The target is a bacterial GIY-YIG domain-containing protein.

Target sequence: MIETFRLYIEALHPAYERLVASTPFKYAELAEQVVPARGIYLLTEGGQHLYVGRSDSIRQRLRSHCAVSSTHHKAAFAFRLAREACGVPKASYRPEGSRADLMTQEKFRSAFEAQKARLREMDIRVVEEVDPNRQALLEMYVSIALGTPYNDFANH

Starting binder sequence: GEEEEEALLRFLEEMERRFGNTRTGEQFRTLRALLELARNPGLSAEQRQKAANALRRHAREVERQANQ

Here is the predicted structure of the unmutated complex.
């Protein structure tokens, strides 16, 4: 219960500390970085920690977020930022305002490309965590500890 | 509501006891940890909502893996 989460925190805090203390790199440097396959990645802009994610293939997930060629299906964080920039922050299950509808709009597509470019300029930090359960807990721990504004863990 | 959360908590505790220190048992312990975080009065409402959303996301992940 609460005691169970406390025991996880004792194991999680060293990984959190390694994450925040690590030297950040940019997406352009990714090919030259030694990056763990499984774990947590953190995106920071101008000293503000914006988004933490988890993956069993961190290198591929970062390419999905940041690559020029990434579609709105793969670059989910950029898509969410584009929604915010265009004043449509909430998902819609109606045809109007759907993901597909937004991508038909030139203004929105331009915003989406701008947000992918923005992500490529952010600082990236990574830490290894191979266990999917601890990944989920560490992601949440980091999000709460750093107050990352884009981690509401909801669908977008 | 609160009654549904208490029922979920009891279910997760039972599953933890049933599966013990197995991988399946760890999955349920993790879900219970997220639920307890979502109910923690020491956190802000926003932080509790993050934990509740993370619980739902992780439960779907666990369910997907069980169905593979």
């Amino acid at each position: 219960m609460i005691e169970t989460f406390r025991l996880y925190i004792e194991a999680l805090h060293p990984a959190y500390e390694r994450l925040v203390a690590s030297t950040p790199f940019k997406y352009a440097e990714l090919a030259e970085q030694v990056v763990p396959a499984r774990g947590i990645y953190l995106l920071t802009e101008g000293g503000q920690h914006l988004y933490v994610g988890r993956s069993d293939s961190i290198r591929q997930r970062l390419r999905s977020h940041c690559a020029v060629s990434s579609t709105h299906h793969k670059a989910a964080f950029a898509f969410r930022l584009a929604r915010e920039a265009c004043g449509v922050p909430k998902a819609s299950y109606r045809p109007e305002g759907s993901r597909a509808d937004l991508m038909t709009q030139e203004k929105f597509r331009s915003a989406f490309e701008a947000q992918k470019a923005r992500l490529r300029e952010m600082d990236i930090r990574v830490v290894e965590e191979v266990d999917p359960n601890r990944q989920a807990l560490l992601e949440m721990y980091v999000s709460i500890a750093l107050g990352t504004p884009y981690n509401d863990f909801a669908n977008h | 509501g609160e009654e549904e959360e208490e029922a979920l908590l009891r279910f997760l505790e039972e599953m933890e006891r049933r599966f013990g220190n197995t991988r399946t048992g760890e999955q349920f312990r993790t879900l219970r940890a997220l639920l307890e975080l979502a109910r923690n009065p020491g956190l802000s409402a926003e932080q509790r909502q993050k934990a509740a959303n993370a619980l739902r996301r992780h439960a779907r992940e666990v369910e997907r893996q069980a169905n593979q």

Every structure and binding outcome here is predicted rather than measured.

The first variant is Q to N at position 27, in the binder's second helix, where the glutamine only grazes target N133. Its predicted binding shows a large gain over the starting design, making it the incumbent. N27 hydrogen-bonds to target N133, probably because the shorter side chain places its amide better, and binder R29 picks up target Y8.

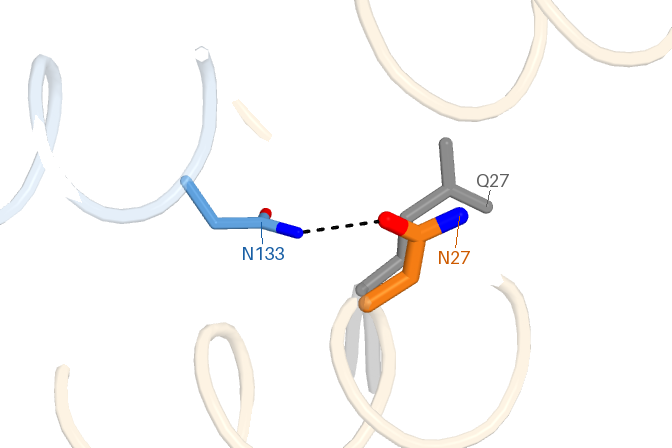
Q (gray) to N (orange) at position 27, with target N133 in blue. Here and below, any dashes link polar atoms that lie close in one sampled model; some don't hold up in repeat predictions, and the text doesn't count them.

Next come R to T at position 29 and E to W at position 36, whose old residues rest against target Y8 and I2, respectively. The computed binding call is a large loss. No reliable bound arrangement emerges, so the contacts cannot tell us which mutation hurts.

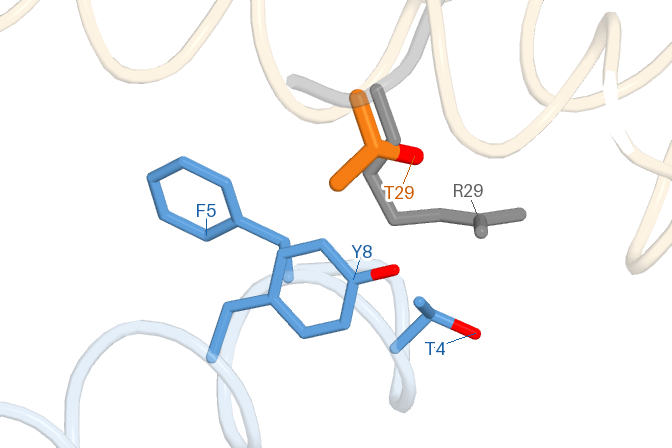
R to T at position 29, near target T4, F5 and Y8.

N to F at position 40 changes a loop residue touching target I2, while H to R at position 58 changes a third-helix residue that hydrogen-bonds to target N133 and touches A136. Introducing both raises predicted affinity, and they carry forward. F40 still meets target I2, and R58 keeps the histidine's partners and adds target P132. R58 also nears the positive target R54, but a new salt bridge from binder E61 to R54 may offset the repulsion. Binder R23 loses its salt bridge to target D131.

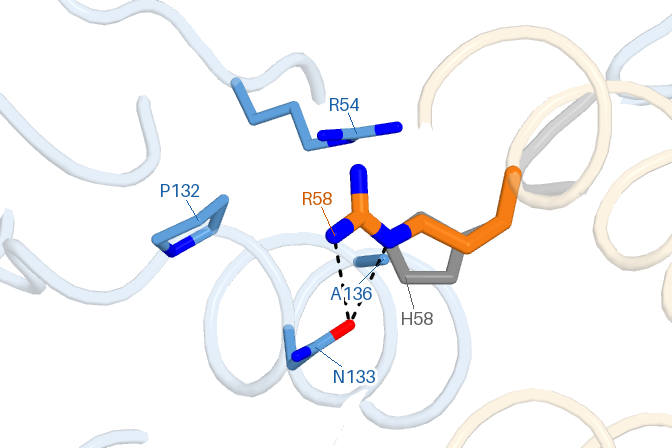
H to R at position 58, with target R54, P132, N133 and A136.

The next variant combines R to F at position 29, R to N at position 32, A to L at position 33 and K to H at position 50. In the incumbent, R29 and A33 touch target Y8, R32 hydrogen-bonds to target T4, and K50 bonds to target S143 and the backbone of T148 and N151. Modelled affinity decreases sharply, with no dependable placement of the binder. Histidine probably lacks the reach for lysine's bonds, though any of the mutations could contribute.

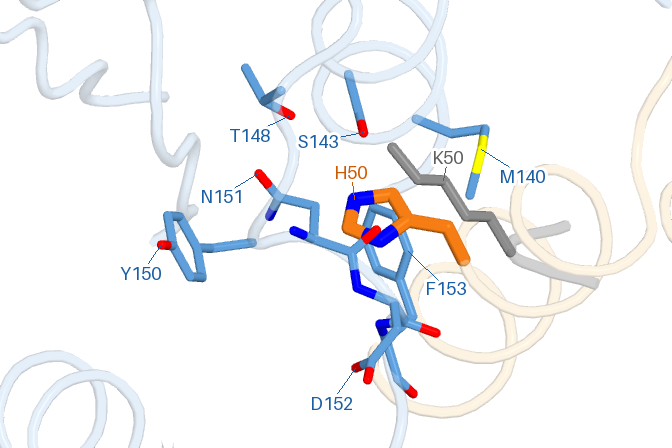
K to H at position 50, overlaid on the incumbent's pose, near target S143, T148, N151 and F153.

Now take R to M at position 39 with F to W at position 40. R39 has no lasting target contact, and F40 lies against target I2. Predicted binding comes out ahead of the incumbent's, so this variant takes over. M39 reaches target M1, W40 stays on I2, and binder A33 and E36 add packing against target T4, although L37 leaves target M140. Better coverage of the target's nonpolar N-terminus is a plausible reason.

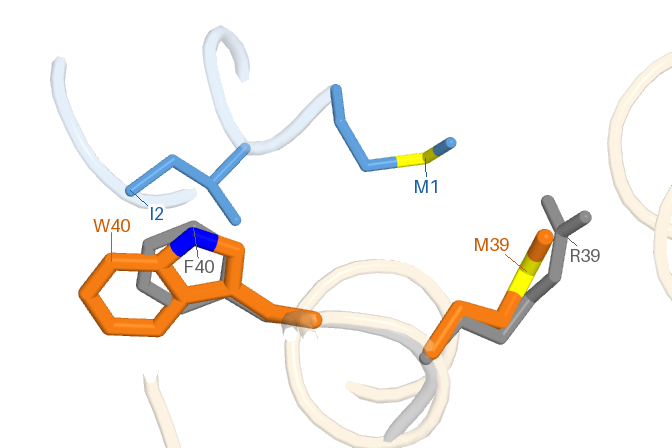
R to M at position 39 and F to W at position 40, with target M1 and I2.

L to R at position 34 replaces a second-helix leucine nestled against target L137 and M140. The predicted call is a heavy loss. The binder finds no convincing fit, likely because a charge is costly to bury against these hydrophobic side chains.

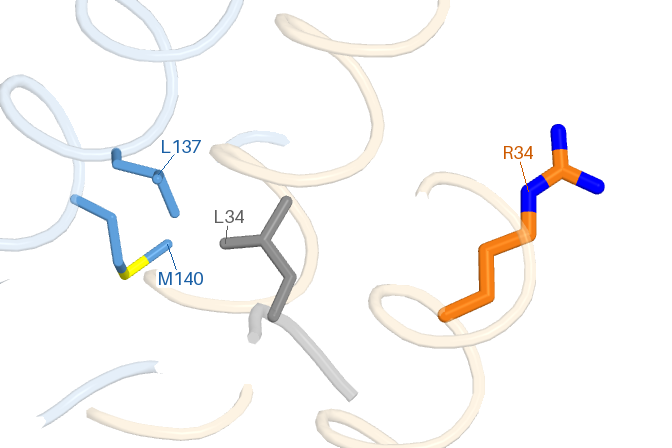
L to R at position 34, overlaid on the incumbent's pose, with target L137 and M140.

L to F at position 43 comes with N to Q at position 67. The loop residue L43 touches target I144, while N67 makes no regular contact. Together they greatly lower expected affinity. F43 still meets target I144, now joined by binder Q47, but the second helix suffers: T30 loses its hydrogen bond to target N133, A33 leaves target T4, and L34 leaves target M140.

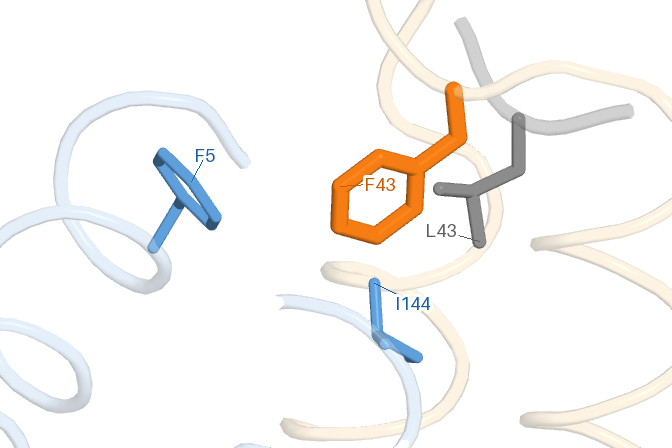
L to F at position 43, with target F5 and I144.

L to F at position 43 then appears alone, again replacing the leucine beside target I144. Relative to the incumbent, predicted affinity drops steeply. The binder shifts, F43 holds no steady contact, and T30 comes away from target N133. With these neighbors, the ring apparently cannot fit without displacing the binder.

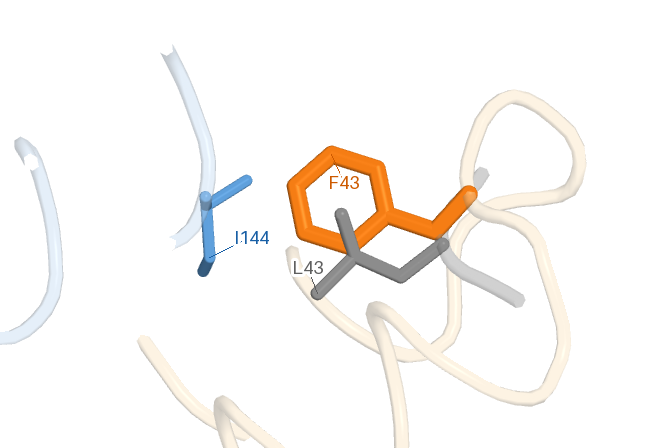
L to F at position 43, with target I144.

Another variant pairs E to A at position 14, off the interface in the first helix, with A to W at position 33, where alanine sits against target T4, F5 and Y8. Computed binding falls short of the incumbent's. W33 touches target T4, Y8 and L137, but binder R32 and E36 lose hydrogen bonds to T4, and E36 leaves target I2. In this setting, the added bulk seems to cost more than it returns.

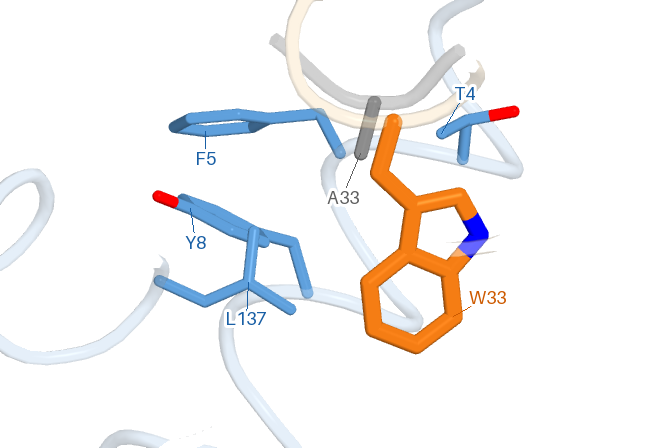
A to W at position 33, with target T4, F5, Y8 and L137.

E to A at position 13 changes a residue with no regular target partner, and W to F at position 40 changes the ring on target I2. The predicted call is essentially no change, and the incumbent stays. F40 also touches I2, suggesting that either aromatic serves.

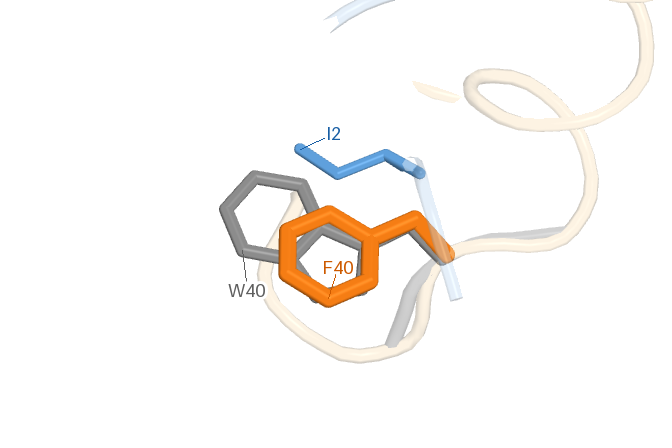
W to F at position 40, with target I2.

Then come A to W at position 33, W to F at position 40, L to F at position 43 and Q to E at position 65. Beforehand, A33 touches target T4, F5 and Y8, W40 touches target I2, L43 touches target I144, and Q65 has no steady partner. Introducing the set raises modelled affinity, giving a new incumbent.

W33 now spans target T4, L7, Y8, A11 and L137. F40 covers target M1, I2 and F5, F43 bridges target F5 and I144, and E65 stays out of contact. Binder R32 again loses its bond to target T4, but L37 gains target Y8 and K50 gains a bond to the backbone of target S143. Since W33 and F43 each appeared in losing variants, the likely lesson is that the rings fit this hydrophobic surface as a group. No single mutation can take the credit.

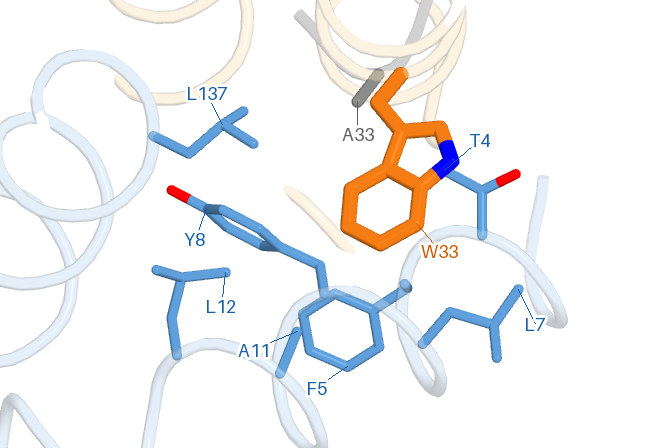
A to W at position 33, with target T4, L7, Y8, A11 and L137.

The following variant has E to D at position 26, L to D at position 34, N to Q at position 53 and R to G at position 57. E26 sits near the like-charged target D131, and L34 against target L137 and M140. N53 bonds to the backbone of target D152, R57 forms a salt bridge with target E139, and both lean on target F153. Expected affinity decreases greatly, and no credible complex forms. Burying an aspartate and trading a salt bridge for a helix-weakening glycine are both plausible causes.

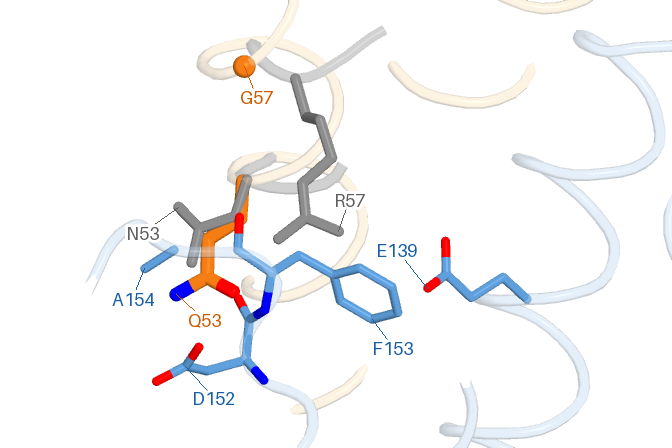
R to G at position 57 and N to Q at position 53, overlaid on the incumbent's pose, with target E139, D152 and F153.

R to Y at position 57 and E to K at position 61 change the binder's salt-bridge partners for target E139 and R54, respectively. Predicted binding ends up far below the incumbent's. The new contacts are uncertain, but charge probably matters: tyrosine is neutral, and lysine would face a positive arginine.

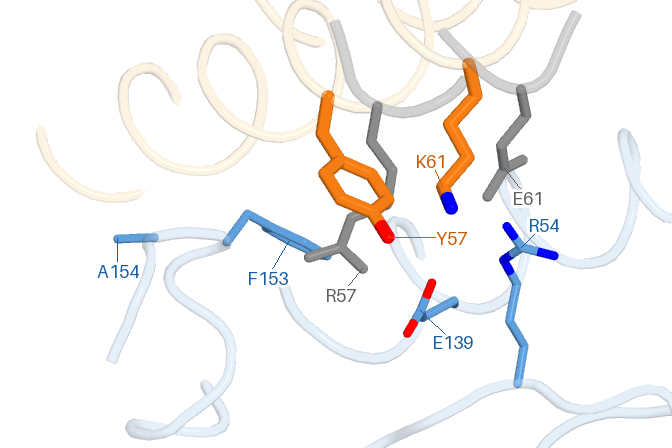
R to Y at position 57 and E to K at position 61, with target R54, E139 and F153.

R to K at position 23, currently without a steady contact, accompanies L to R at position 34, the leucine on target L137 and M140. The modelled call is a large loss, with no well-defined complex. Arginine at 34 was damaging alone, so it is the likelier cause.

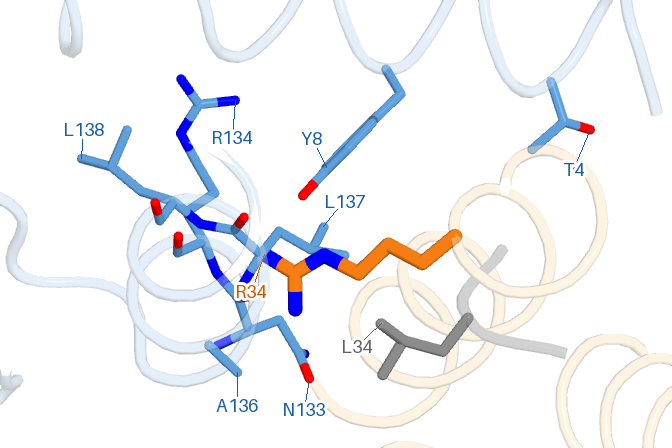
L to R at position 34, overlaid on the incumbent's pose, near target Y8, N133 and L137.

L to R at position 37 replaces a second-helix leucine lying among target F5, Y8 and M140. This mutation sharply lowers predicted affinity. The binder cannot be placed reliably, presumably because this nonpolar patch offers the charge no partner.

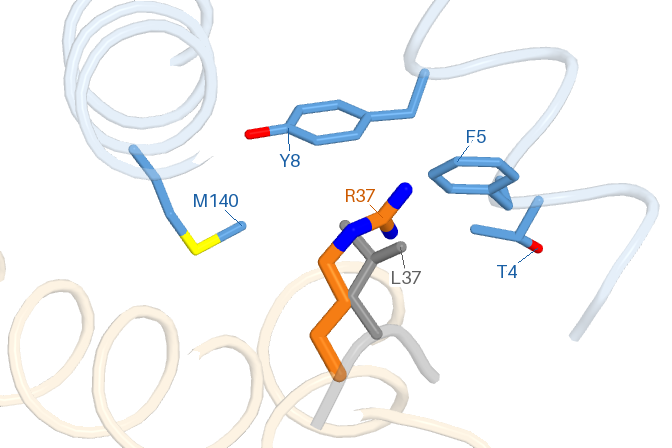
L to R at position 37, overlaid on the incumbent's pose, with target F5, Y8 and M140.

Next are T to Y at position 30 and F to V at position 43. T30 hydrogen-bonds to target N133 and touches L137, while F43 contacts target F5 and I144. Computed affinity decreases markedly against the incumbent, leaving the bound geometry unresolved. Tyrosine may crowd the threonine's site, and valine may be too short to replace the ring.

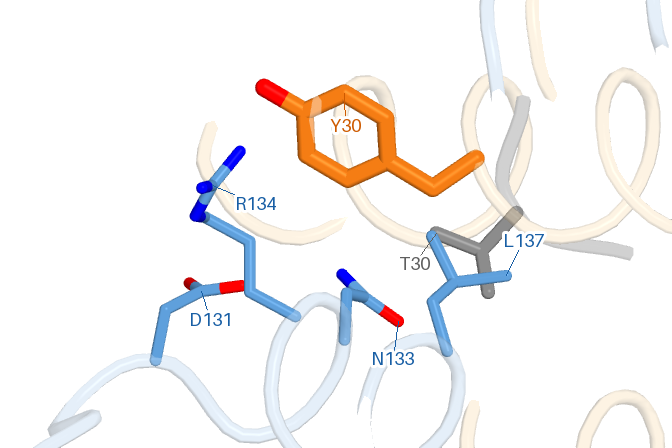
T to Y at position 30, overlaid on the incumbent's pose, near target N133 and L137.

P to L at position 41 alters a loop residue that just brushes target M1. With it comes K to A at position 50, where lysine bonds to the backbone of target S143, T148 and N151. The predicted result is a large binding loss, without a trustworthy pose. Alanine cannot make those bonds, though removing proline may also reshape the loop.

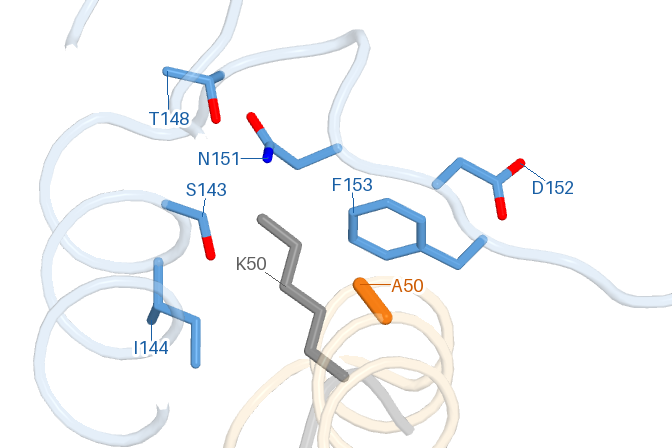
K to A at position 50, with target S143, T148, N151 and F153.

Another variant carries E to L at position 5, N to D at position 21, W to V at position 33 and M to R at position 39. Binder E5 and N21 have no regular contacts, W33 spreads across the target's N-terminal helix and L137, and M39 touches target M1. The computed call is a steep loss. None of the new residues holds a contact, the binder shifts, and T30 loses target N133. Lost hydrophobic packing at 33 and 39 is the likeliest explanation.

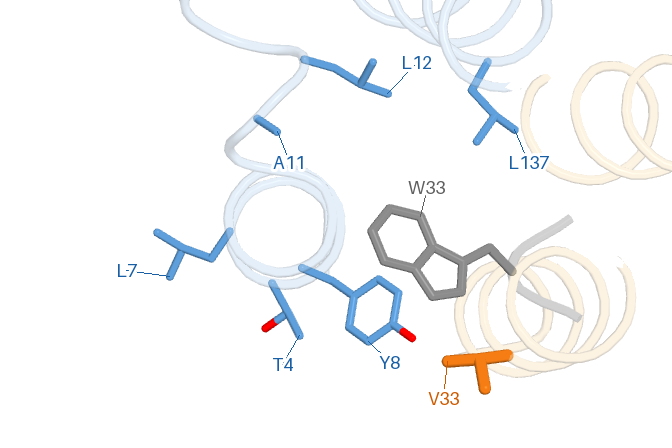
W to V at position 33, with target T4, L7, Y8, A11 and L137.

E to T at position 26 comes with N to Y at position 27, E to Y at position 36 and L to Y at position 37. E26 lies near target D131, N27 bonds to target N133, E36 bonds to target T4 and touches M1, and L37 meets target F5, Y8 and M140. These mutations greatly lower predicted affinity, and no clear binding mode remains. The tyrosines may overcrowd the helix face while disrupting its hydrogen bonds.

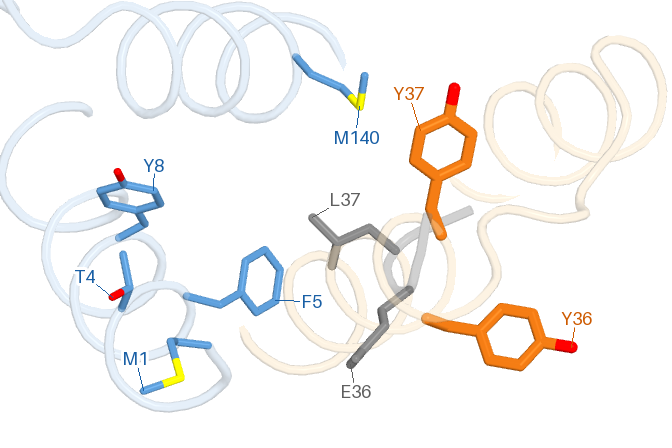
L to Y at position 37 and E to Y at position 36, with target M1, T4, F5, Y8 and M140.

The best design is the incumbent carrying N27, W33, M39, F40, F43, R58 and E65. It has a confidently modelled interface and is predicted to bind far better than the start.

Final binder sequence: GEEEEEALLRFLEEMERRFGNTRTGENFRTLRWLLELAMFPGFSAEQRQKAANALRRRAREVEREANQ

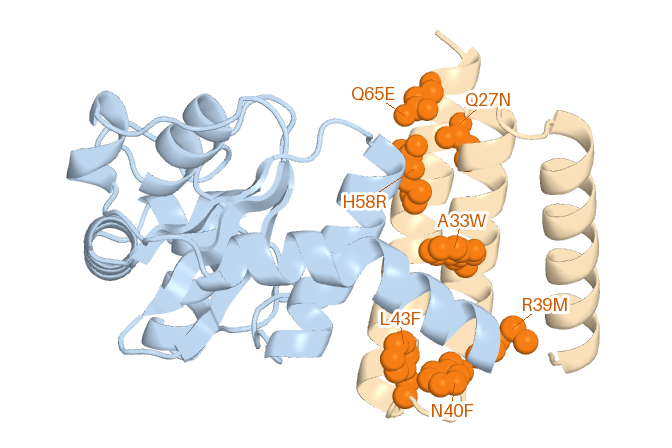
The final complex, with the target pale blue, the binder pale orange and side chains that differ from the start as orange spheres.

Against this target, the predictions favor a hydrophobic center over its N-terminal helix and L137, M140 and I144. On the binder, that means leucines at 34 and 37, methionine at 39, and aromatics at 33, 40 and 43, with W33 and F43 favored only in the combination that includes F40. Around this center, they favor small hydrogen-bonding residues at 27 and 30 for target N133, which R58 also reaches, and lysine at 50 for the target backbone. Binder R57 and E61 supply opposite charges for target E139 and R54.

The clearest thing to avoid, by these predictions, is charge at binder positions 34 and 37, where arginine alone is enough for a large loss. Variants with several mutations also argue, less directly, against shrinking W33 or F43, replacing K50, breaking the salt bridges, or putting bulky aromatics at 27, 30 or 36.